The target is the plant O-methyltransferase dimerisation domain-containing protein from lamiids.

Target sequence: MGPSANIQLPTQAEEERNCTYAMQLMSSSVLPVVLHSTIQLDVFEILAKDKATKLSALEIVSHMPNCKNPDAATMLDRMLYVLASYSLLDCSVVKEENGVMKRVYVLGTM

Starting binder: MEAWIKALKNLLQIFIDAKDLLASTIDDDDDDDEDEYKKKAKESNIKLIDATIEIWSKVIDALEDAADSD

Predicted starting complex, target first:
């Protein structure tokens, strides 16, 4: 009964499962790393000082003393977006006069 | 397969961002001993993230190599 012997291994499907599993494992550590890092950067304290005002990543960076990285706003924005995807922050998009879209953040839902 | 590896690399970038941003806020001329604990905590977190980056870089490389070998 040769047809049921499965000589062709499902190698491609197995490779996709391995990548999916790796994705799940990496994703499970993304939030803890981002959360711990943003706490150490005082991001939540900065946002808490003015709960009525939504701040961009650039505006949040401007409250960080001694930040010397010119790419800080870009780096922070990616981390803030992760927090928003878990509903720890609320994210809105604002269109500036240049047509440029910018993300702004505020603490917690409501 | 290639899309999955690219997605894994995009996740790795988030770890790199966290490390680099934390490192850029460490004040090496800090005269305040009471804040030394916070500086050490940042440095400890940076070391952990750096080790995490190294591990996941090797995992991604292995997955990439397996995909190319067949």
């Amino acid at each position: 009964m040769g047809p049921s012997a499965n000589i062709q291994l499902p190698t491609q499907a197995e490779e996709e499962r391995n990548c999916t599993y790796a994705m799940q494992l990496m994703s499970s550590s993304v939030l803890p790393v981002v959360l711990h890092s943003t706490i150490q950067l005082d991001v939540f304290e900065i946002l808490a000082k003015d709960k009525a005002t939504k701040l961009s990543a650039l505006e949040i960076v401007s409250h960080m003393p001694n930040c010397k990285n010119p790419d800080a706003a870009t780096m922070l924005d990616r981390m803030l977006y992760v927090l928003a995807s878990y509903s720890l922050l609320d994210c809105s998009v604002v269109k500036e006069e240049n047509g440029v879209m910018k993300r702004v953040y505020v603490l917690g839902t409501m | 397969m290639e899309a999955w590896i690219k997605a894994l690399k995009n996740l790795l970038q988030i770890f790199i961002d966290a490390k680099d941003l934390l490192a850029s806020t460490i004040d090496d001329d800090d005269d305040d001993d009471e804040d030394e604990y916070k500086k050490k905590a940042k440095e400890s977190n940076i070391k952990l993230i750096d080790a995490t980056i190294e591990i996941w870089s090797k995992v991604i490389d292995a997955l990439e190599d397996a995909a190319d070998s067949d």

All structures and binding outcomes here are computed predictions, not measurements.

## Design 1

What happens on mutating the binder's leucine 22, which rests against the target's Ser37 and Leu41, to tyrosine?

Result: The design is far less likely to bind, by the model, so the starting binder remains the current lead. No reliable bound arrangement emerges, perhaps because the ring is too bulky.

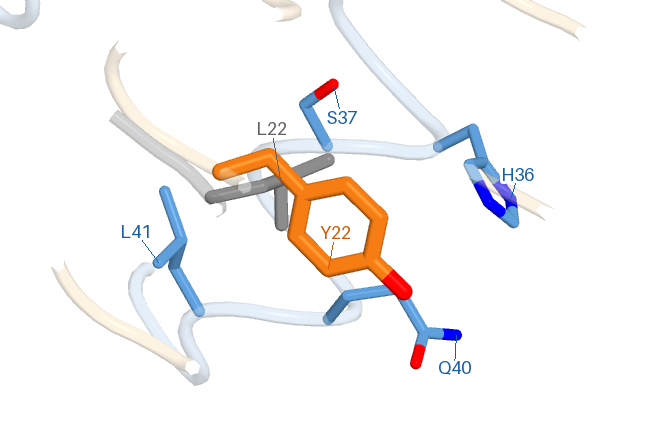
Leucine 22 to tyrosine, with the old side chain gray, the new one orange, and target His36, Ser37, Gln40 and Leu41 blue. Dashes in these pictures mark polar contacts in a single prediction; the text follows the consensus of the predictions, so the two can differ.

## Design 2

What if the same leucine 22 becomes aspartate?

Result: The mutation is predicted to be very harmful and is dropped. Again the binder cannot be placed reliably; burying a charge beside the target's Leu41 is probably costly.

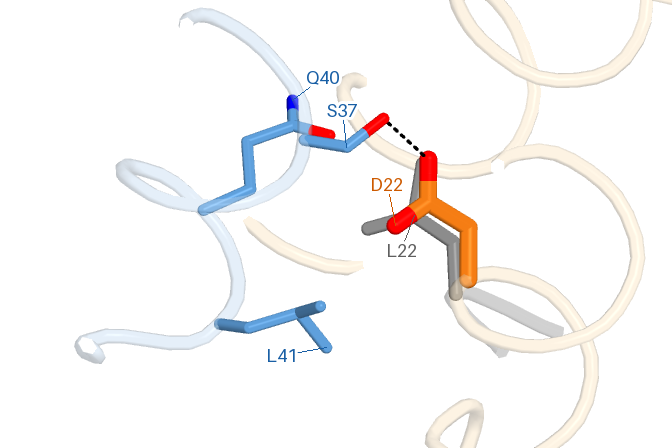
Leucine 22 to aspartate, near target Ser37, Gln40 and Leu41.

## Design 3

How about leucine 22 to methionine, plus alanine 41 to glycine, where the binder's backbone hydrogen-bonds to the target's Gln40?

Result: The pair is predicted to be harmful and is discarded. Methionine keeps leucine's partners and adds target Gln40, and the backbone bond survives. Methionine's flexibility, or glycine loosening the second helix, may be responsible.

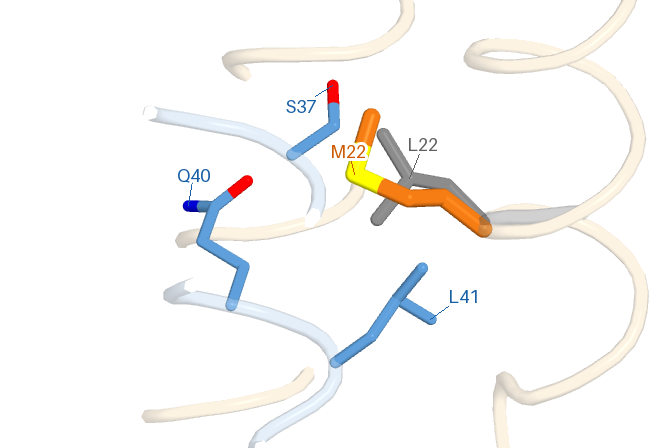
Leucine 22 to methionine, near target Ser37, Gln40 and Leu41.

## Design 4

The binder's Trp4 lies against target Cys19 and Met23, and its terminal Asp70 sits near target Glu15. What do tryptophan 4 to glutamine and aspartate 70 to asparagine do?

Result: This design is more likely to bind, by the model, and becomes the current lead. Gln4 keeps only the Cys19 contact, while Asn70 hydrogen-bonds to Glu15. Relieving repulsion between negative charges could explain the gain, though neither mutation is tested alone.

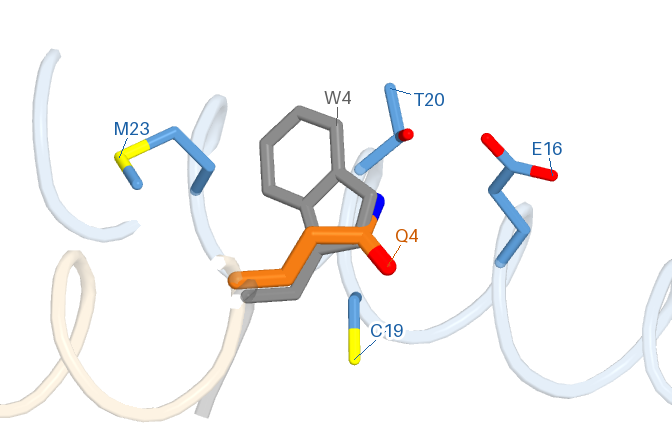
Tryptophan 4 to glutamine, near target Glu16, Cys19, Thr20 and Met23.

## Design 5

On the binder's second helix, Asn45 touches target His36 and hydrogen-bonds to Ser37 and Gln40. What comes of asparagine 45 to leucine?

Result: It is predicted to be harmful and is not kept. Leucine touches His36 and Ser37 but cannot make those hydrogen bonds, and binder Ala41 loses its bond to Gln40. These losses probably outweigh a new salt bridge from binder Lys38 to target Asp42.

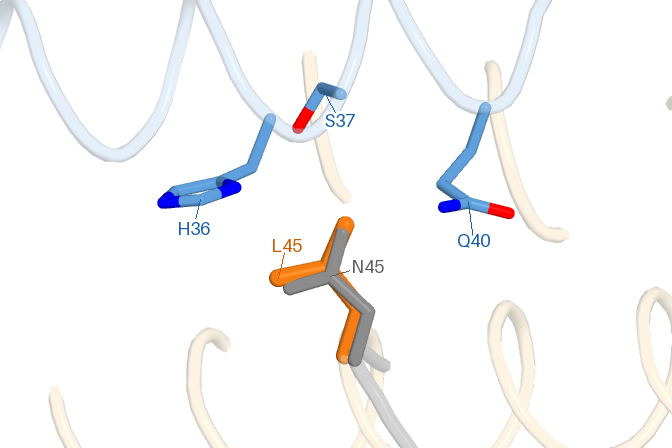
Asparagine 45 to leucine, near target His36, Ser37 and Gln40.

## Design 6

The binder's Leu8 nestles among target Ala22, Met23 and Met26, and its Ala41 bonds to target Gln40. What about leucine 8 to lysine with alanine 41 to proline?

Result: By the model, this is far less likely to bind than the current lead. Lys8 loses Ala22, and binder Met1 and Gln4 lose their contacts, although Pro41 keeps the backbone bond. Charge in a hydrophobic patch and proline within a helix are both plausible causes.

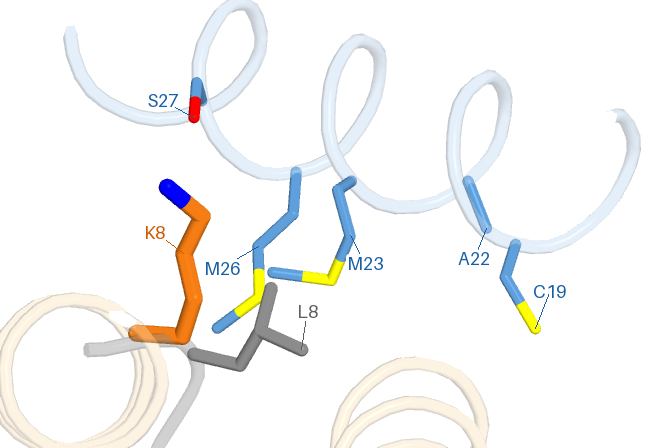
Leucine 8 to lysine, near target Ala22, Met23 and Met26.

## Design 7

The binder's Trp56, on the second helix, meets target Ala22, Leu25 and Met26. How does tryptophan 56 to phenylalanine fare?

Result: The mutation is predicted to be helpful and joins the current lead. Phenylalanine touches only Met26, while binder Leu11 gains target Ser27. The contacts alone do not explain this; the smaller ring may let the helices settle better.

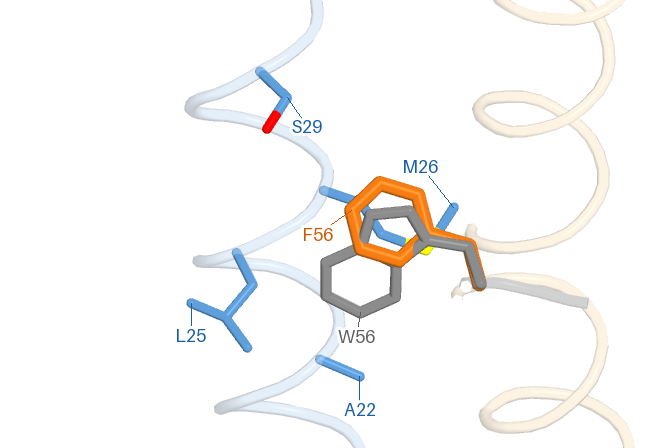
Tryptophan 56 to phenylalanine, near target Ala22, Leu25, Met26 and Ser29.

## Design 8

The binder's Gln4 touches target Cys19, and its Ile14 touches target Val82. What follows from glutamine 4 to lysine and isoleucine 14 to leucine?

Result: The pair is predicted to be harmless, with no clear gain, so the current lead stays. Lys4 adds a salt bridge to target Glu16, and Leu14 adds target Val30 and Arg78. Extra contacts need not improve the prediction.

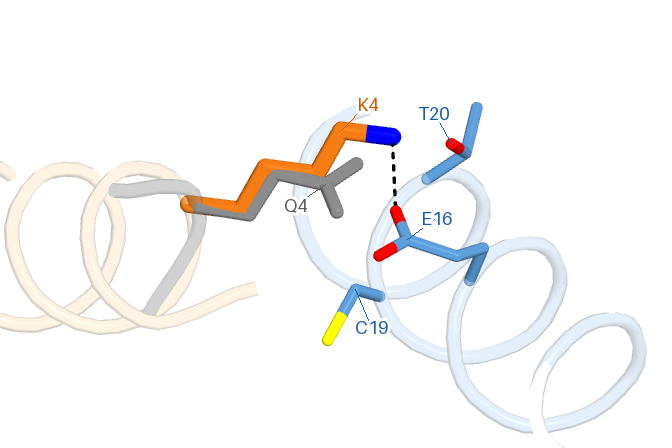
Glutamine 4 to lysine, near target Glu16, Cys19 and Thr20.

## Design 9

The binder's Ala7 grazes target Met23, while its Leu21 sits among target Leu41, Ala72 and Leu76. What about alanine 7 to lysine with leucine 21 to arginine?

Result: Together they are predicted to be very harmful, and neither is kept. No dependable complex is found. Forcing arginine into a hydrophobic pocket is a likely cause, though the lysine may contribute.

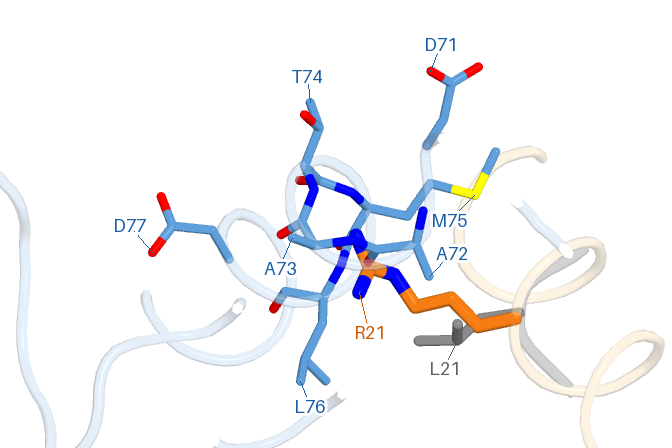
Leucine 21 to arginine, overlaid on the earlier design's pose, near target Ala72, Met75 and Leu76.

## Design 10

What happens with alanine 7 to valine and isoleucine 26 to methionine, whose original side chains only brush the target's Met23 and Lys68, respectively?

Result: The design is less likely to bind, by the model, and is set aside. Val7 rests on Met23, the binder's loop residue Met26 finds no lasting partner, and its Leu11 loses target Ser27. Valine's poor fit to helices may matter.

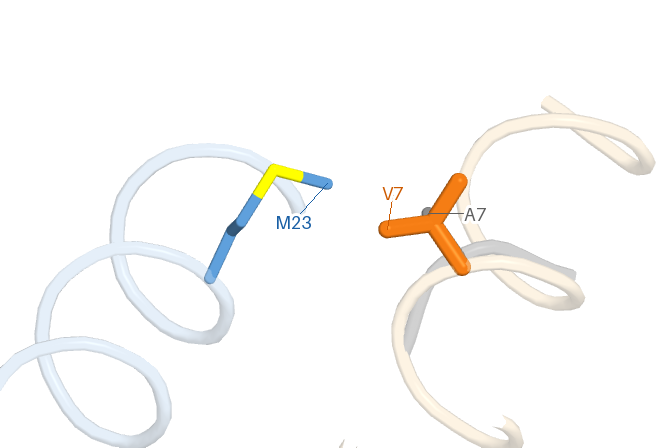
Alanine 7 to valine, near target Met23.

## Design 11

The binder's Leu8 contacts target Ala22, Met23 and Met26, and its Ile14 contacts target Val82. How do leucine 8 to phenylalanine and isoleucine 14 to valine fare?

Result: The combination is predicted to be harmful and is dropped. Val14 keeps Val82, but Phe8 loses Ala22, and binder Met1, Gln4 and Leu63 also shed contacts. The ring may push this end of the binder away.

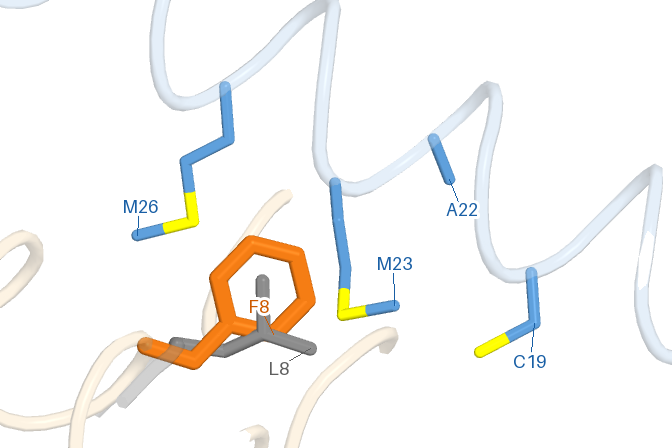
Leucine 8 to phenylalanine, near target Cys19, Ala22, Met23 and Met26.

## Design 12

The binder's Phe15 covers target Ser29, Val30 and Val33, and its Val59 skims target Ala22. What do phenylalanine 15 to tryptophan and valine 59 to isoleucine bring?

Result: By the model, the design is more likely to bind, and it becomes the current lead. Trp15 also reaches target Met26, and binder Ile14 gains target Val30 and Arg78, while Ile59 still only skims Ala22. The broader ring may cover this hydrophobic surface better, but the mutations' effects are not separated.

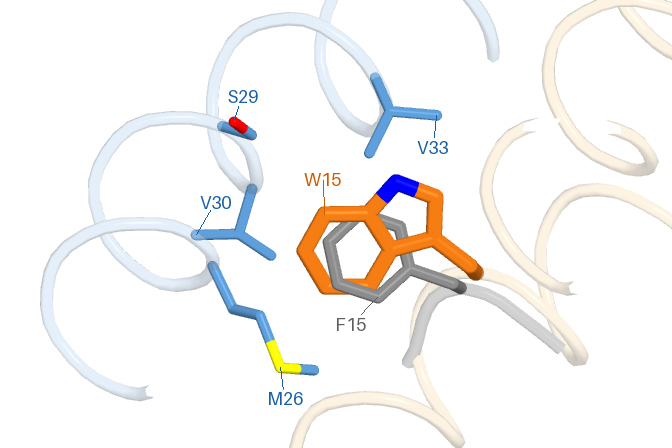
Phenylalanine 15 to tryptophan, near target Met26, Ser29, Val30 and Val33.

## Design 13

The binder's Asn45 bonds to target Ser37 and Gln40, and its Leu63 touches target Asn18 and Cys19. What about asparagine 45 to leucine with leucine 63 to phenylalanine?

Result: The pair is predicted to be very harmful and is discarded. Phe63 adds target Ala22, but position 45 loses its hydrogen bonds, and binder Leu11, Ile14 and Asp17 lose contacts. The ring may compound the cost of the missing bonds.

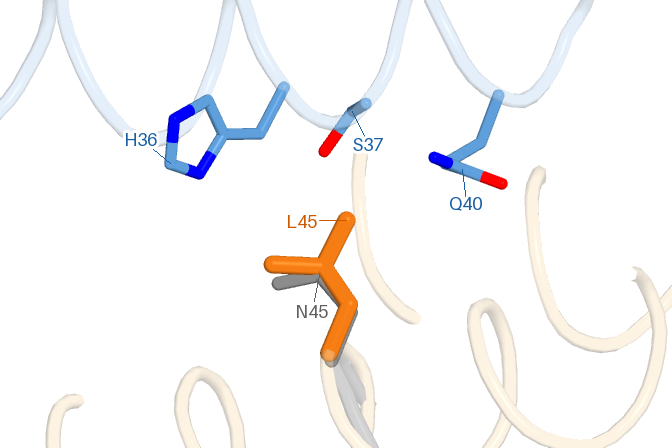
Asparagine 45 to leucine, beside target His36, Ser37 and Gln40.

## Design 14

What if asparagine 45 to leucine comes instead with tryptophan 15 to leucine, replacing the ring that spans target Met26, Ser29, Val30 and Val33?

Result: This is far less likely to bind than the current lead, by the model. Leu15 reaches only Val30 and Val33, and position 45 again loses its hydrogen bonds, probably weakening both sites at once.

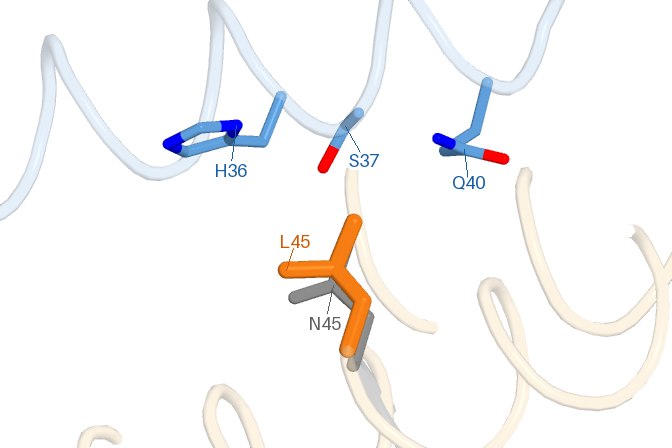
Asparagine 45 to leucine, with target His36, Ser37 and Gln40.

## Design 15

And if asparagine 45 to leucine accompanies glutamate 54 to alanine, at a second-helix position with no regular target partner?

Result: The combination is predicted to be harmful and is not kept. Ala54 likewise finds no partner, so the lost hydrogen bonds to target Ser37 and Gln40 are the likely cause.

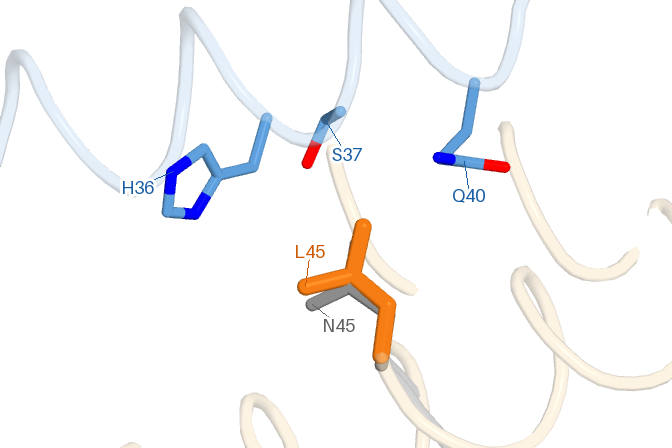
Asparagine 45 to leucine, alongside target His36, Ser37 and Gln40.

## Design 16

What does asparagine 45 to leucine do alone, now that the current lead carries Trp15, Phe56 and Ile59?

Result: The design is less likely to bind, by the model, and the current lead stands. As in design 5, leucine touches target His36 and Ser37 while the hydrogen bonds to Ser37 and Gln40 vanish, suggesting that they matter in both backgrounds.

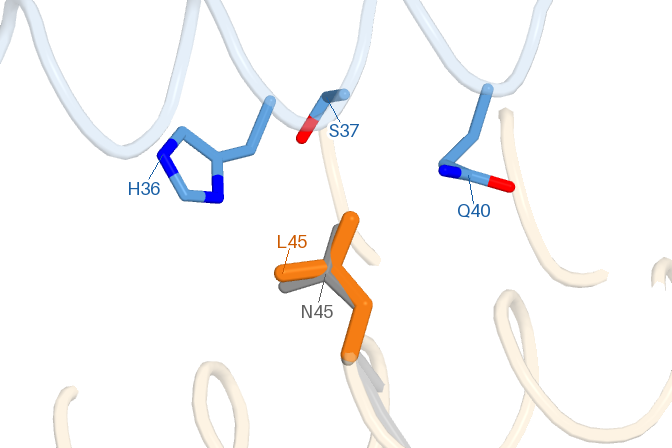
Asparagine 45 to leucine, next to target His36, Ser37 and Gln40.

## Design 17

The binder's Trp15 spans target Met26, Ser29, Val30 and Val33, and its Leu63 meets target Asn18 and Cys19. What comes of tryptophan 15 to leucine with leucine 63 to phenylalanine?

Result: The pair is predicted to be very harmful and is dropped. Leu15 loses Met26 and Ser29, and Phe63 gains target Ala22 as binder Leu8 loses it. One site may be underfilled and the other crowded.

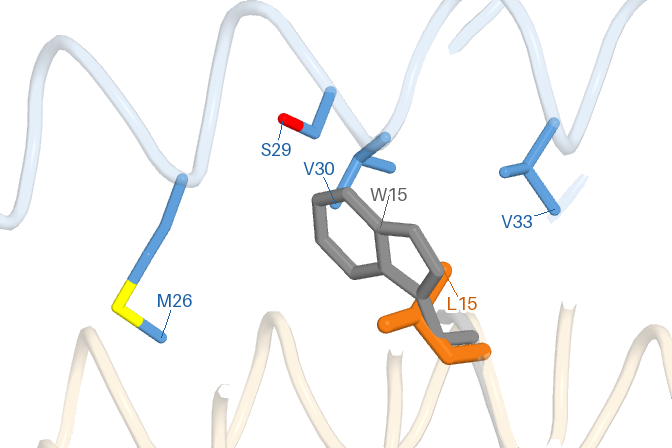
Tryptophan 15 to leucine, near target Met26, Ser29, Val30 and Val33.

## What does this target want from a binder?

Design 12 is the best overall and, by the model, far more likely to bind than the starting binder. It carries the new residues Gln4, Trp15, Phe56, Ile59 and Asn70, and its interface is confidently predicted.

Final binder: MEAQIKALKNLLQIWIDAKDLLASTIDDDDDDDEDEYKKKAKESNIKLIDATIEIFSKIIDALEDAADSN

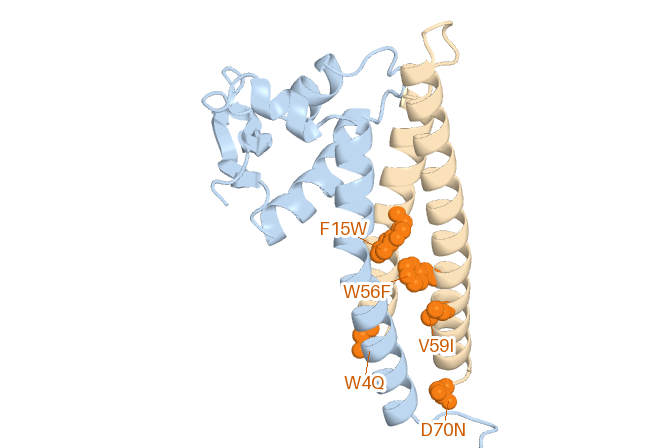
The final complex, with the target pale blue, the binder pale orange and the mutated side chains as orange spheres.

The predictions favor a hydrophobic face on the binder's first helix: leucine 8 against target Ala22 and Met23, a large aromatic at 15 over Met26, Ser29, Val30 and Val33, and leucines 21 and 22 around Leu41. On the second helix, they favor phenylalanine over tryptophan at 56.

They also favor matched polar partners, most clearly binder Asn45 bonding to target Ser37 and Gln40. The best design has a neutral amide at 70 beside target Glu15, and keeps a salt bridge from binder Asp17 to target Arg78 that no mutation tests directly.

The predictions argue against tyrosine or aspartate at binder position 22 and leucine at 45. On evidence from paired mutations only, they also disfavor positive charge at 8 or 21, phenylalanine at 8 or 63, leucine at 15, and glycine or proline at 41.